# Mutations in a nanobody designed against a phage XkdN-like protein

The target is a phage XkdN-like protein.

Target sequence: MQEAFYKENAKAFRERECSIAPRFQRDGKEMLWKIRAISQAENAEIWKKSGEDPKRYESMVLAASVVFPDLKGADLQDSYGVMGAENLLEKMLTAGEFASLQEAVEAVNQ

Starting nanobody, numbered sequentially like the target: QVQLQESGGGLVQPGGSLRLSCAASGTGANVKFMGWYRQAPGKERELVASIFFTGSAFYAESVEGRFTISRDNVKNTLYLQMNSLKPEDTAMYYCRDFNTGSWGQGTQVTVSS

Backbone model:
Amino acid sequence: MQEAFYKENAKAFRERECSIAPRFQRDGKEMLWKIRAISQAENAEIWKKSGEDPKRYESMVLAASVVFPDLKGADLQDSYGVMGAENLLEKMLTAGEFASLQEAVEAVNQ
Amino acid sequence: QVQLQESGGGLVQPGGSLRLSCAASGTGANVKFMGWYRQAPGKERELVASIFFTGSAFYAESVEGRFTISRDNVKNTLYLQMNSLKPEDTAMYYCRDFNTGSWGQGTQVTVSS
């Protein structure tokens, strides 16, 4: 009863593979993105690190929600000439792809 | 174009409560990534509470524990429940859609004995 709420008895946070940006392919096949839910503690930390700026927070929380591709990868960031996963997303994605990522992150956190 | 209309402001005594509403309308309107700001006379507009597409809410330290932001996705309406109001909460309150940057026209809250 009460024990159902213990960490060891709870299901893990959701992860979901989804189509975000079909133009990223390997051997002619689209590379799906893997998106995860974030904890409230993570969310609060990102908000603080953003300087409580909604636009910066948005980019940072989206970047933190991506499990694959690895947005923290130095080689990936270098290929776009940026530092930081949130800056990478803004350079890497079209406006439409960015909106698709927002929708996916919203869905996984429901 | 997203249009935002606030309501629910008014005159209330210290310790009282008010509930503000922000109705969102227009093409693509939703209340998933929005916030409440306030502006007291002679001061800059400050973020009071925000709600994010993740479902998380954040509050300014000055209002934490007293104010609650919420939304109704069916009615496309954002709310701010304000409890234990203090004279320093007196301000014009605005909702803002973070996706578009749009602002409402504001609703006045006055806390005075």

All structures and binding changes described here are computed predictions, not experimental observations.

Variant 1. The starting nanobody is the first template. F52W enlarges a CDR2 ring that rests against target W47 and Y57. With it in place, the binder is predicted to bind less well, and no reliable pose emerges. The larger indole may not fit beside the two target rings.

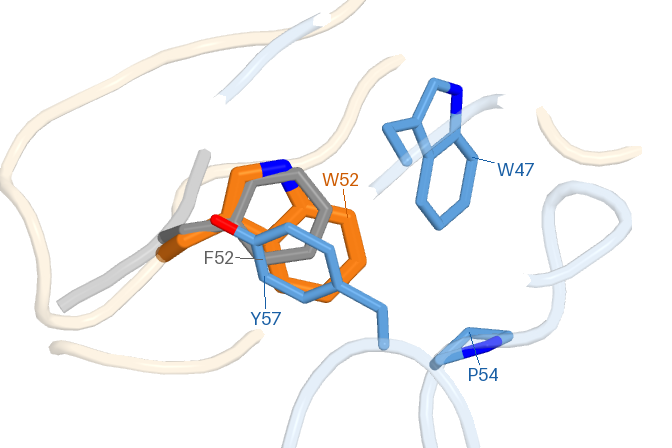
F52W beside target W47, P54 and Y57, with the old side chain gray, the new one orange and target residues blue. The close-ups each come from a single predicted structure, whose polar contacts are dashed; the text counts only contacts that most of the models share.

Variant 2. T54D puts a charge on a CDR2 residue that only grazes target N43, Y57, V61, V105 and N109. Predicted binding is weaker than the template's, and the pose is uncertain. A carboxylate is costly to strip of water, and these neighbors offer no positive charge in return.

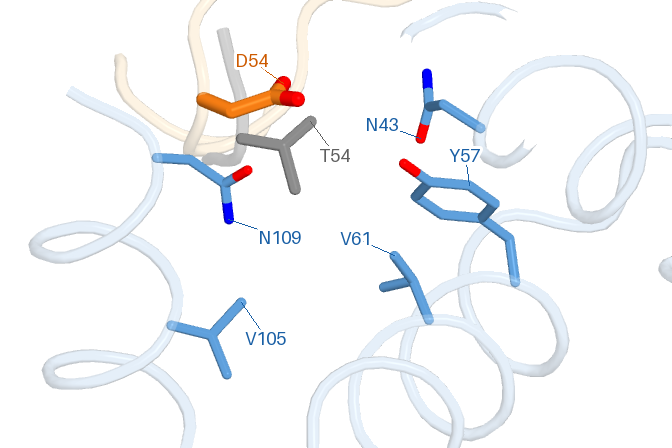
T54D laid onto the template's pose, with target N43, Y57, V61, V105 and N109.

Variant 3. F52Y, F53I and F58M alter three CDR2 rings. Binder F52 touches target W47 and Y57, F53 lies against target E58, V61, L62 and V105, and F58 covers target N43, A44 and W47. Bearing these mutations, the binder is expected to bind less strongly. Its placement is unresolved, and no single mutation can be blamed.

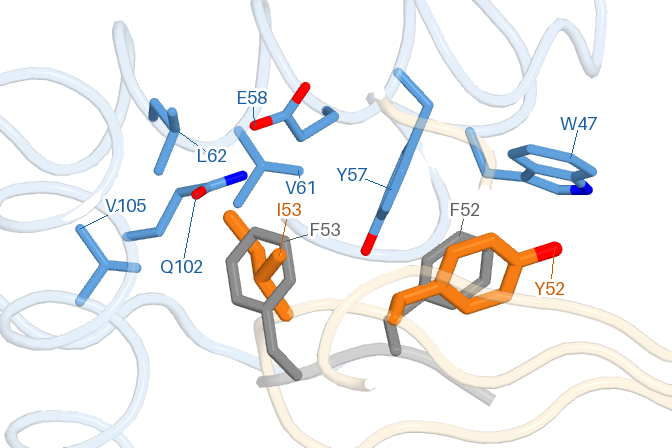
F53I and F52Y with target W47, Y57, E58, V61, L62, Q102 and V105.

Variant 4. F98K replaces the CDR3 ring that sits on target P54. The variant engages the target less strongly than the template in the prediction, and it has no dependable pose. Proline packs well against aromatic faces, which a flexible, charged lysine probably imitates poorly.

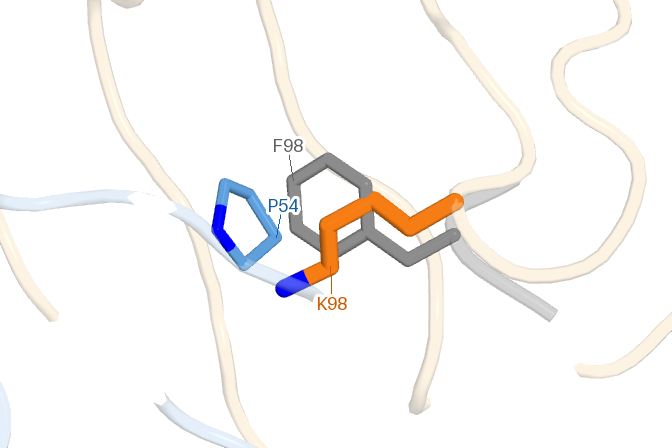
F98K laid onto the template's pose, with target P54.

Variant 5. F33S changes a CDR1 ring touching target P54 and E58. It comes with F52R, next to target W47 and Y57, and F53Y, at the target patch around V61 and L62. With all three present, the binder's predicted hold loosens. No clear pose is found. Losing two rings and adding a hydroxyl to a third may spoil nonpolar packing, though the effects cannot be separated.

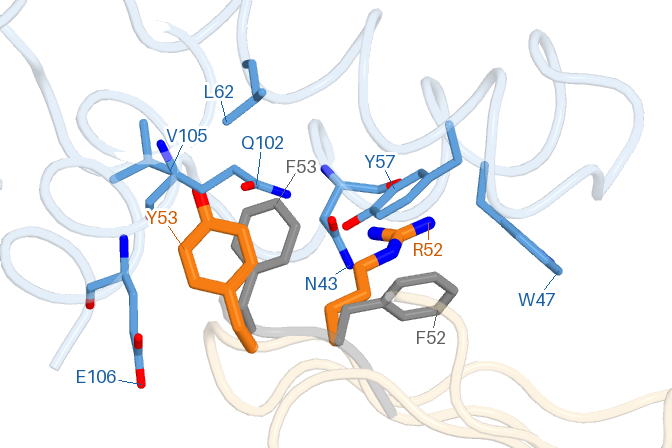
F53Y and F52R laid onto the template's pose, with target N43, W47, Y57, L62, Q102, V105 and E106.

Variant 6. K32Y replaces a CDR1 lysine that lies against target E106 and forms a salt bridge with it. With tyrosine in place, the binder is predicted to bind less well. The pose is unreliable, but a bulky, rigid ring may struggle to offer the glutamate a well-placed polar partner.

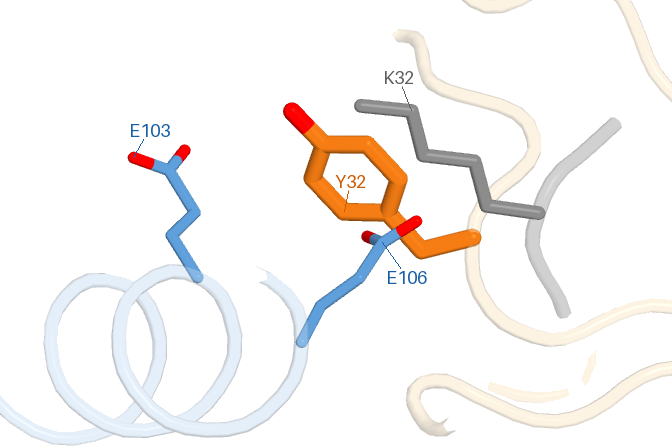
K32Y with target E103 and E106.

Variant 7. F33T, F52P and F58Y change the binder rings that contact target P54 and E58, W47 and Y57, and N43, A44 and W47, respectively. Computed binding is weaker than the template's, with no settled pose. Proline could distort CDR2 and threonine covers less surface than a ring, but neither is tested alone.

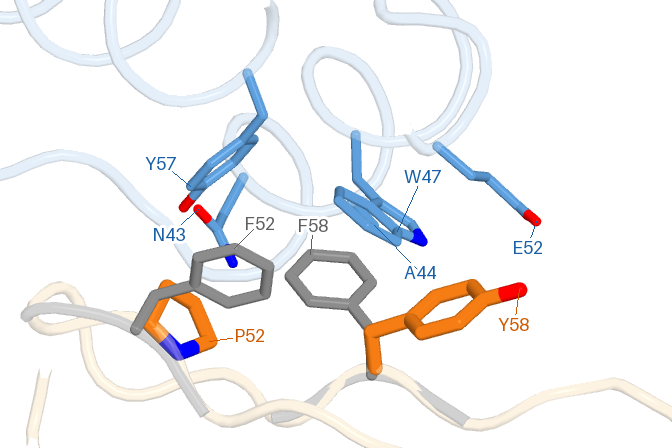
F58Y and F52P laid onto the template's pose, with target N43, A44, W47, E52 and Y57.

Variant 8. F53D exchanges the ring lying on target E58, V61, L62 and V105 for a short acid. Bearing it, the binder is expected to bind less strongly, and it cannot be placed with confidence. Aspartate probably gives up hydrophobic packing while bringing a negative charge close to the target's glutamate.

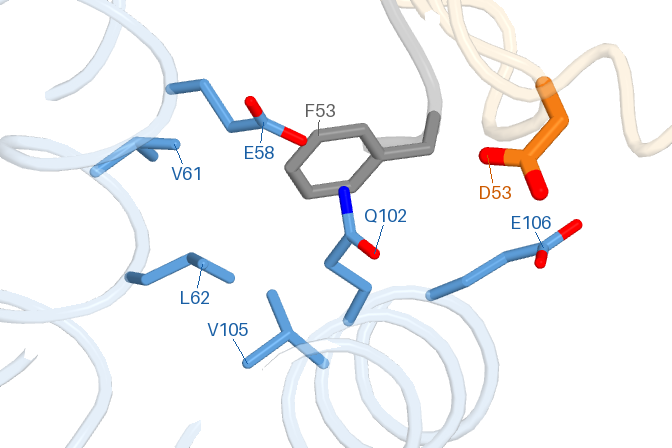
F53D laid onto the template's pose, with target E58, V61, L62, Q102, V105 and E106.

Variant 9. F33D, A57S and F58I are made together. Binder F33 touches target P54 and E58, binder A57 has no steady contact, and binder F58 covers target N43, A44 and W47. The variant is predicted to engage the target about as strongly as the template, which is retained. Without a trustworthy pose, the contacts cannot tell whether the mutations are harmless or cancel out.

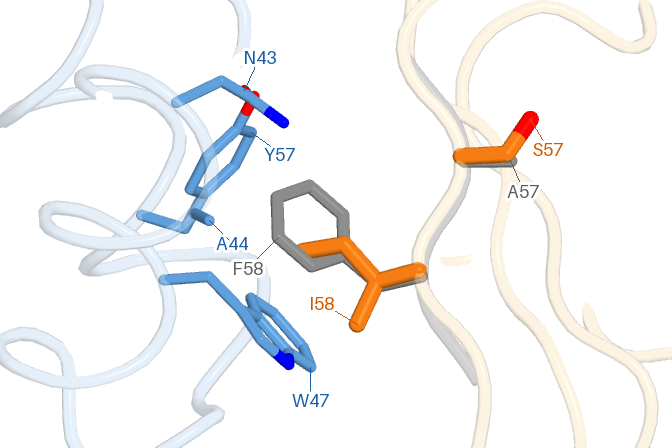
F58I and A57S with target N43, A44, W47 and Y57.

Variant 10. F98R substitutes arginine for the ring on target P54. With it present, the binder's predicted hold loosens, and the pose is again uncertain. Together with the lysine result, this suggests that a long cation cannot stand in for the ring, even with target E58 nearby.

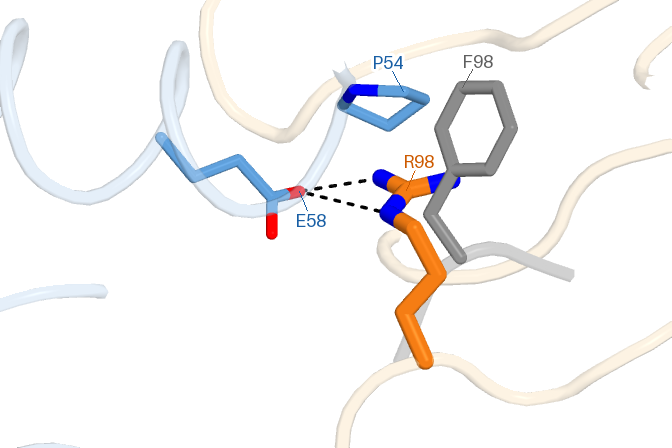
F98R with target P54 and E58.

Variant 11. K32N trades the lysine bridged to target E106 for a short, neutral amide. With it in place, the binder is predicted to bind far better, and this variant becomes the template. Binder N32 packs against E106 and hydrogen-bonds to it. Binder F33 and F53 now reach target Y57, and binder F52 reaches target N43, while binder S56 loses its hydrogen bond to N43 and binder F58 leaves target A44. A compact donor may let the neighboring rings seat better than lysine or tyrosine allows.

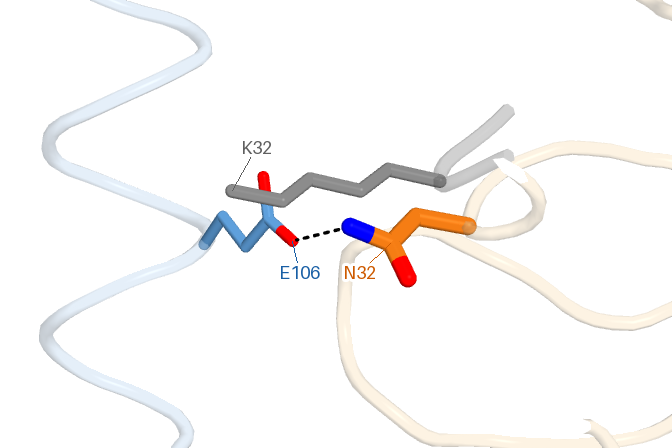
K32N with target E106.

Variant 12. N32R, F33T and F58H replace the binder's hydrogen-bond partner for target E106, its ring on target P54 and Y57, and its ring on target W47 and E52. Predicted binding is far weaker than the template's, and no convincing pose remains. A long side chain at position 32 may undo the previous gain, although either lost phenylalanine could also be responsible.

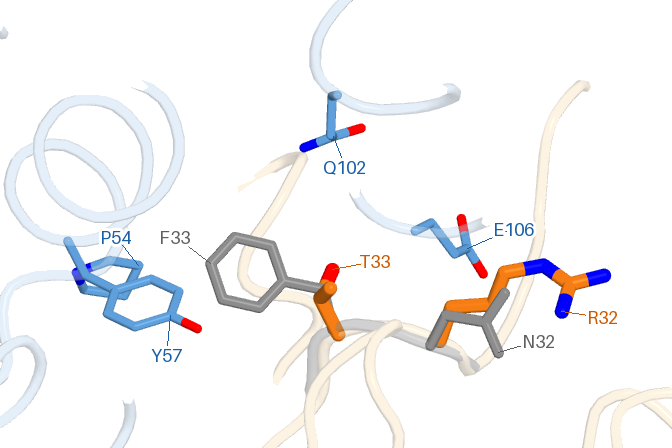
N32R and F33T laid onto the template's pose, with target P54, Y57, Q102 and E106.

Variant 13. F58V shrinks the CDR2 side chain lying on target W47 and E52. Bearing it, the binder is expected to bind more strongly, and the mutation joins the template. The valine packs on target A44 and W47, and binder S50 also meets W47. A small, branched hydrophobe probably fits closer to this helix and lets the tryptophan nestle into the binder.

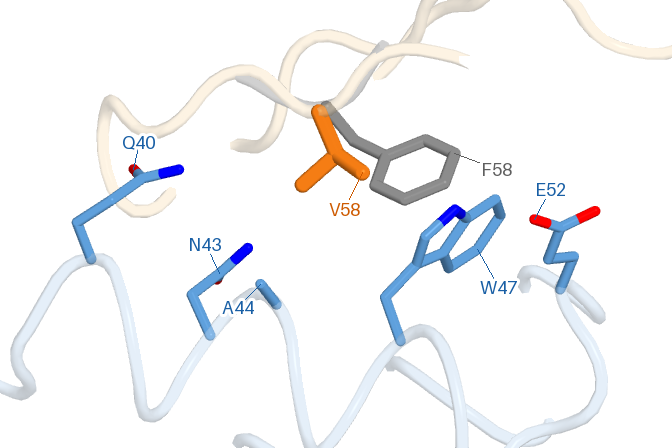
F58V with target Q40, N43, A44, W47 and E52.

Variant 14. S56G removes a CDR2 side chain from a residue that hydrogen-bonds to target Q40 and rests on target N43. The variant engages the target about as strongly as the template in the prediction, so it is not adopted. Glycine only brushes Q40, but binder T54 gains a hydrogen bond to target Y57 and contact with target V61. These gains may offset the loss.

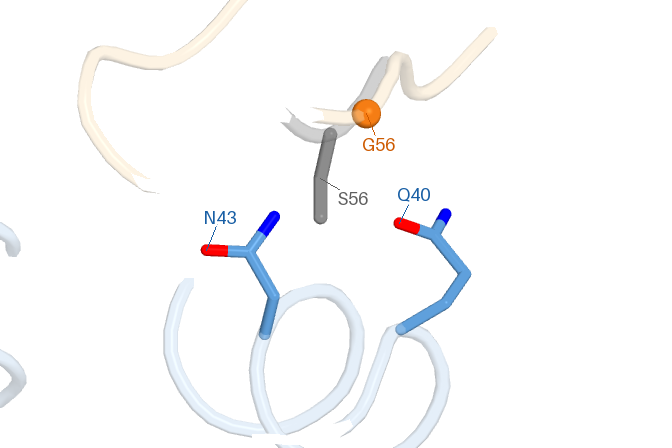
S56G with target Q40 and N43.

Variant 15. S56G is combined with A57I and F98Y. In the template, binder S56 contacts target Q40 and N43, the backbone of binder A57 hydrogen-bonds to Q40, and binder F98 packs on target W47 and P54. With all three mutations present, the predicted hold tightens, and they pass into the template. Binder G56 makes only faint contact, I57 keeps the backbone bond, and Y98 keeps both ring contacts. Binder T54 again hydrogen-bonds to target Y57. That bond also appeared with S56G alone, so the contacts do not explain the gain.

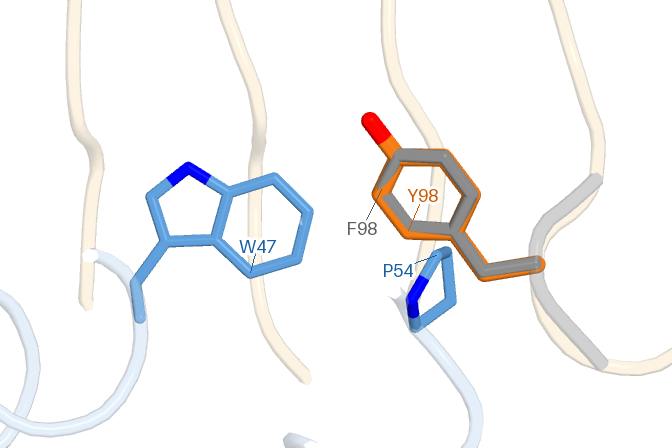
F98Y with target W47 and P54.

Variant 16. Y98S removes the CDR3 ring spanning target W47 and P54. With serine in place, the binder is predicted to bind far less well. The serine still touches P54 but not W47, and binder framework residue L47 loses contact with target E52. A hydroxyl alone apparently cannot replace the broad aromatic surface.

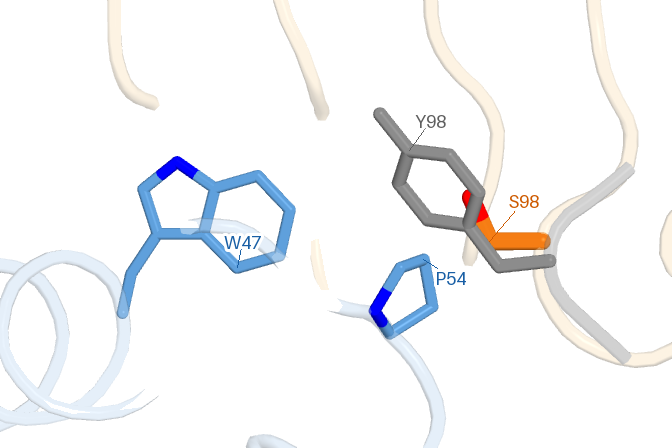
Y98S with target W47 and P54.

Variant 17. G56S, V58F and Y98F restore three starting residues. In the template, binder G56 skims target Q40 and N43, V58 packs on target A44 and W47, and Y98 on target W47 and P54. Computed binding is weaker than the template's. Binder S56 regains its bond to Q40 and binder F53 gains target V105, but binder F58 misses A44 and F98 misses W47. Binder L47 also parts from target E52, and binder F52 from target N43. Given variant 13, the bulk at binder position 58 is a likely contributor.

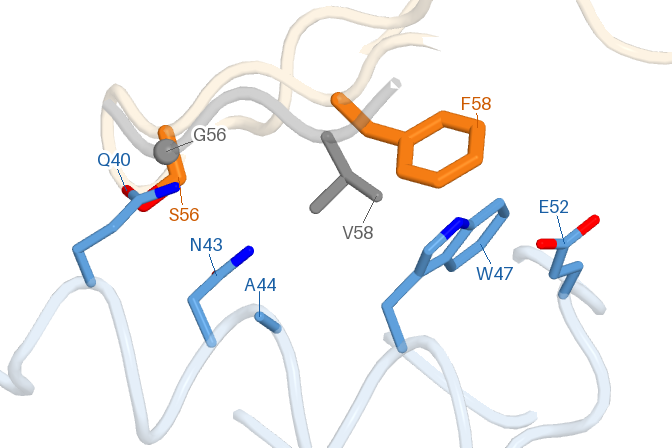
V58F and G56S with target Q40, N43, A44, W47 and E52.

Variant 18. Y98F alone removes the hydroxyl from the ring on target W47 and P54. Bearing it, the binder is expected to bind with about the same strength, and the template keeps its tyrosine. Phenylalanine retains both contacts, so the ring seems to be what counts. Since S56G alone is also neutral, the gain in variant 15 may come from A57I or from the combination, but A57I is never tested by itself.

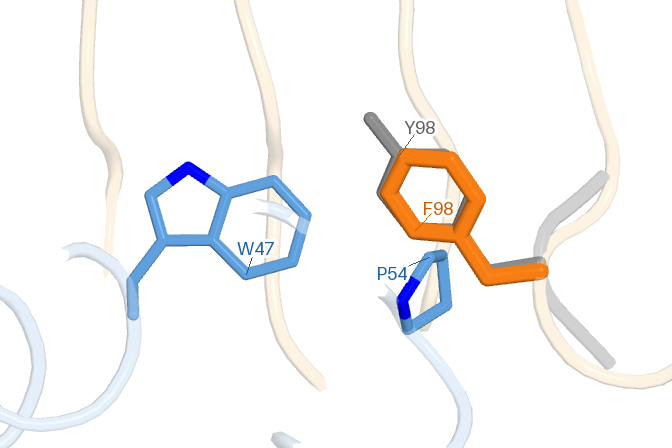
Y98F with target W47 and P54.

The best design is variant 15, which carries K32N, S56G, A57I, F58V and F98Y. It has a confidently modelled interface and is predicted to bind far better than the starting nanobody.

Final sequence: QVQLQESGGGLVQPGGSLRLSCAASGTGANVNFMGWYRQAPGKERELVASIFFTGGIVYAESVEGRFTISRDNVKNTLYLQMNSLKPEDTAMYYCRDYNTGSWGQGTQVTVSS

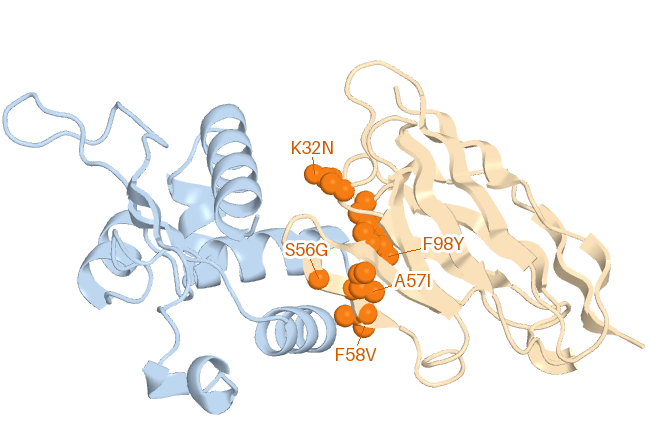
The whole final complex, with the target pale blue, the binder pale orange and the side chains that differ from the start as orange spheres.

The predictions favor a binder that covers the target's helical surface around W47, P54 and Y57 with well-sized nonpolar side chains. Binder position 98 needs an aromatic ring, phenylalanine or tyrosine, against target W47 and P54. Phenylalanine suits binder position 52, against target N43, W47 and Y57, and position 53, against target Y57, E58, V61, L62, Q102 and E106. Binder F33 adds a ring on target P54 and Y57, though it is never varied alone. At binder position 58, against target A44 and W47, the smaller valine is preferred to phenylalanine.

The favored polar contacts are short and uncharged on the binder's side. Asparagine at position 32 hydrogen-bonds to target E106 and gives the clearest predicted gain. Binder T54 bonds to target N43 and Y57, and the backbone of binder I57 to target Q40, while position 56 accepts serine or glycine. The predictions argue against lysine or tyrosine at binder position 32, tryptophan at 52, aspartate at 53 or 54, and lysine, arginine or serine at 98.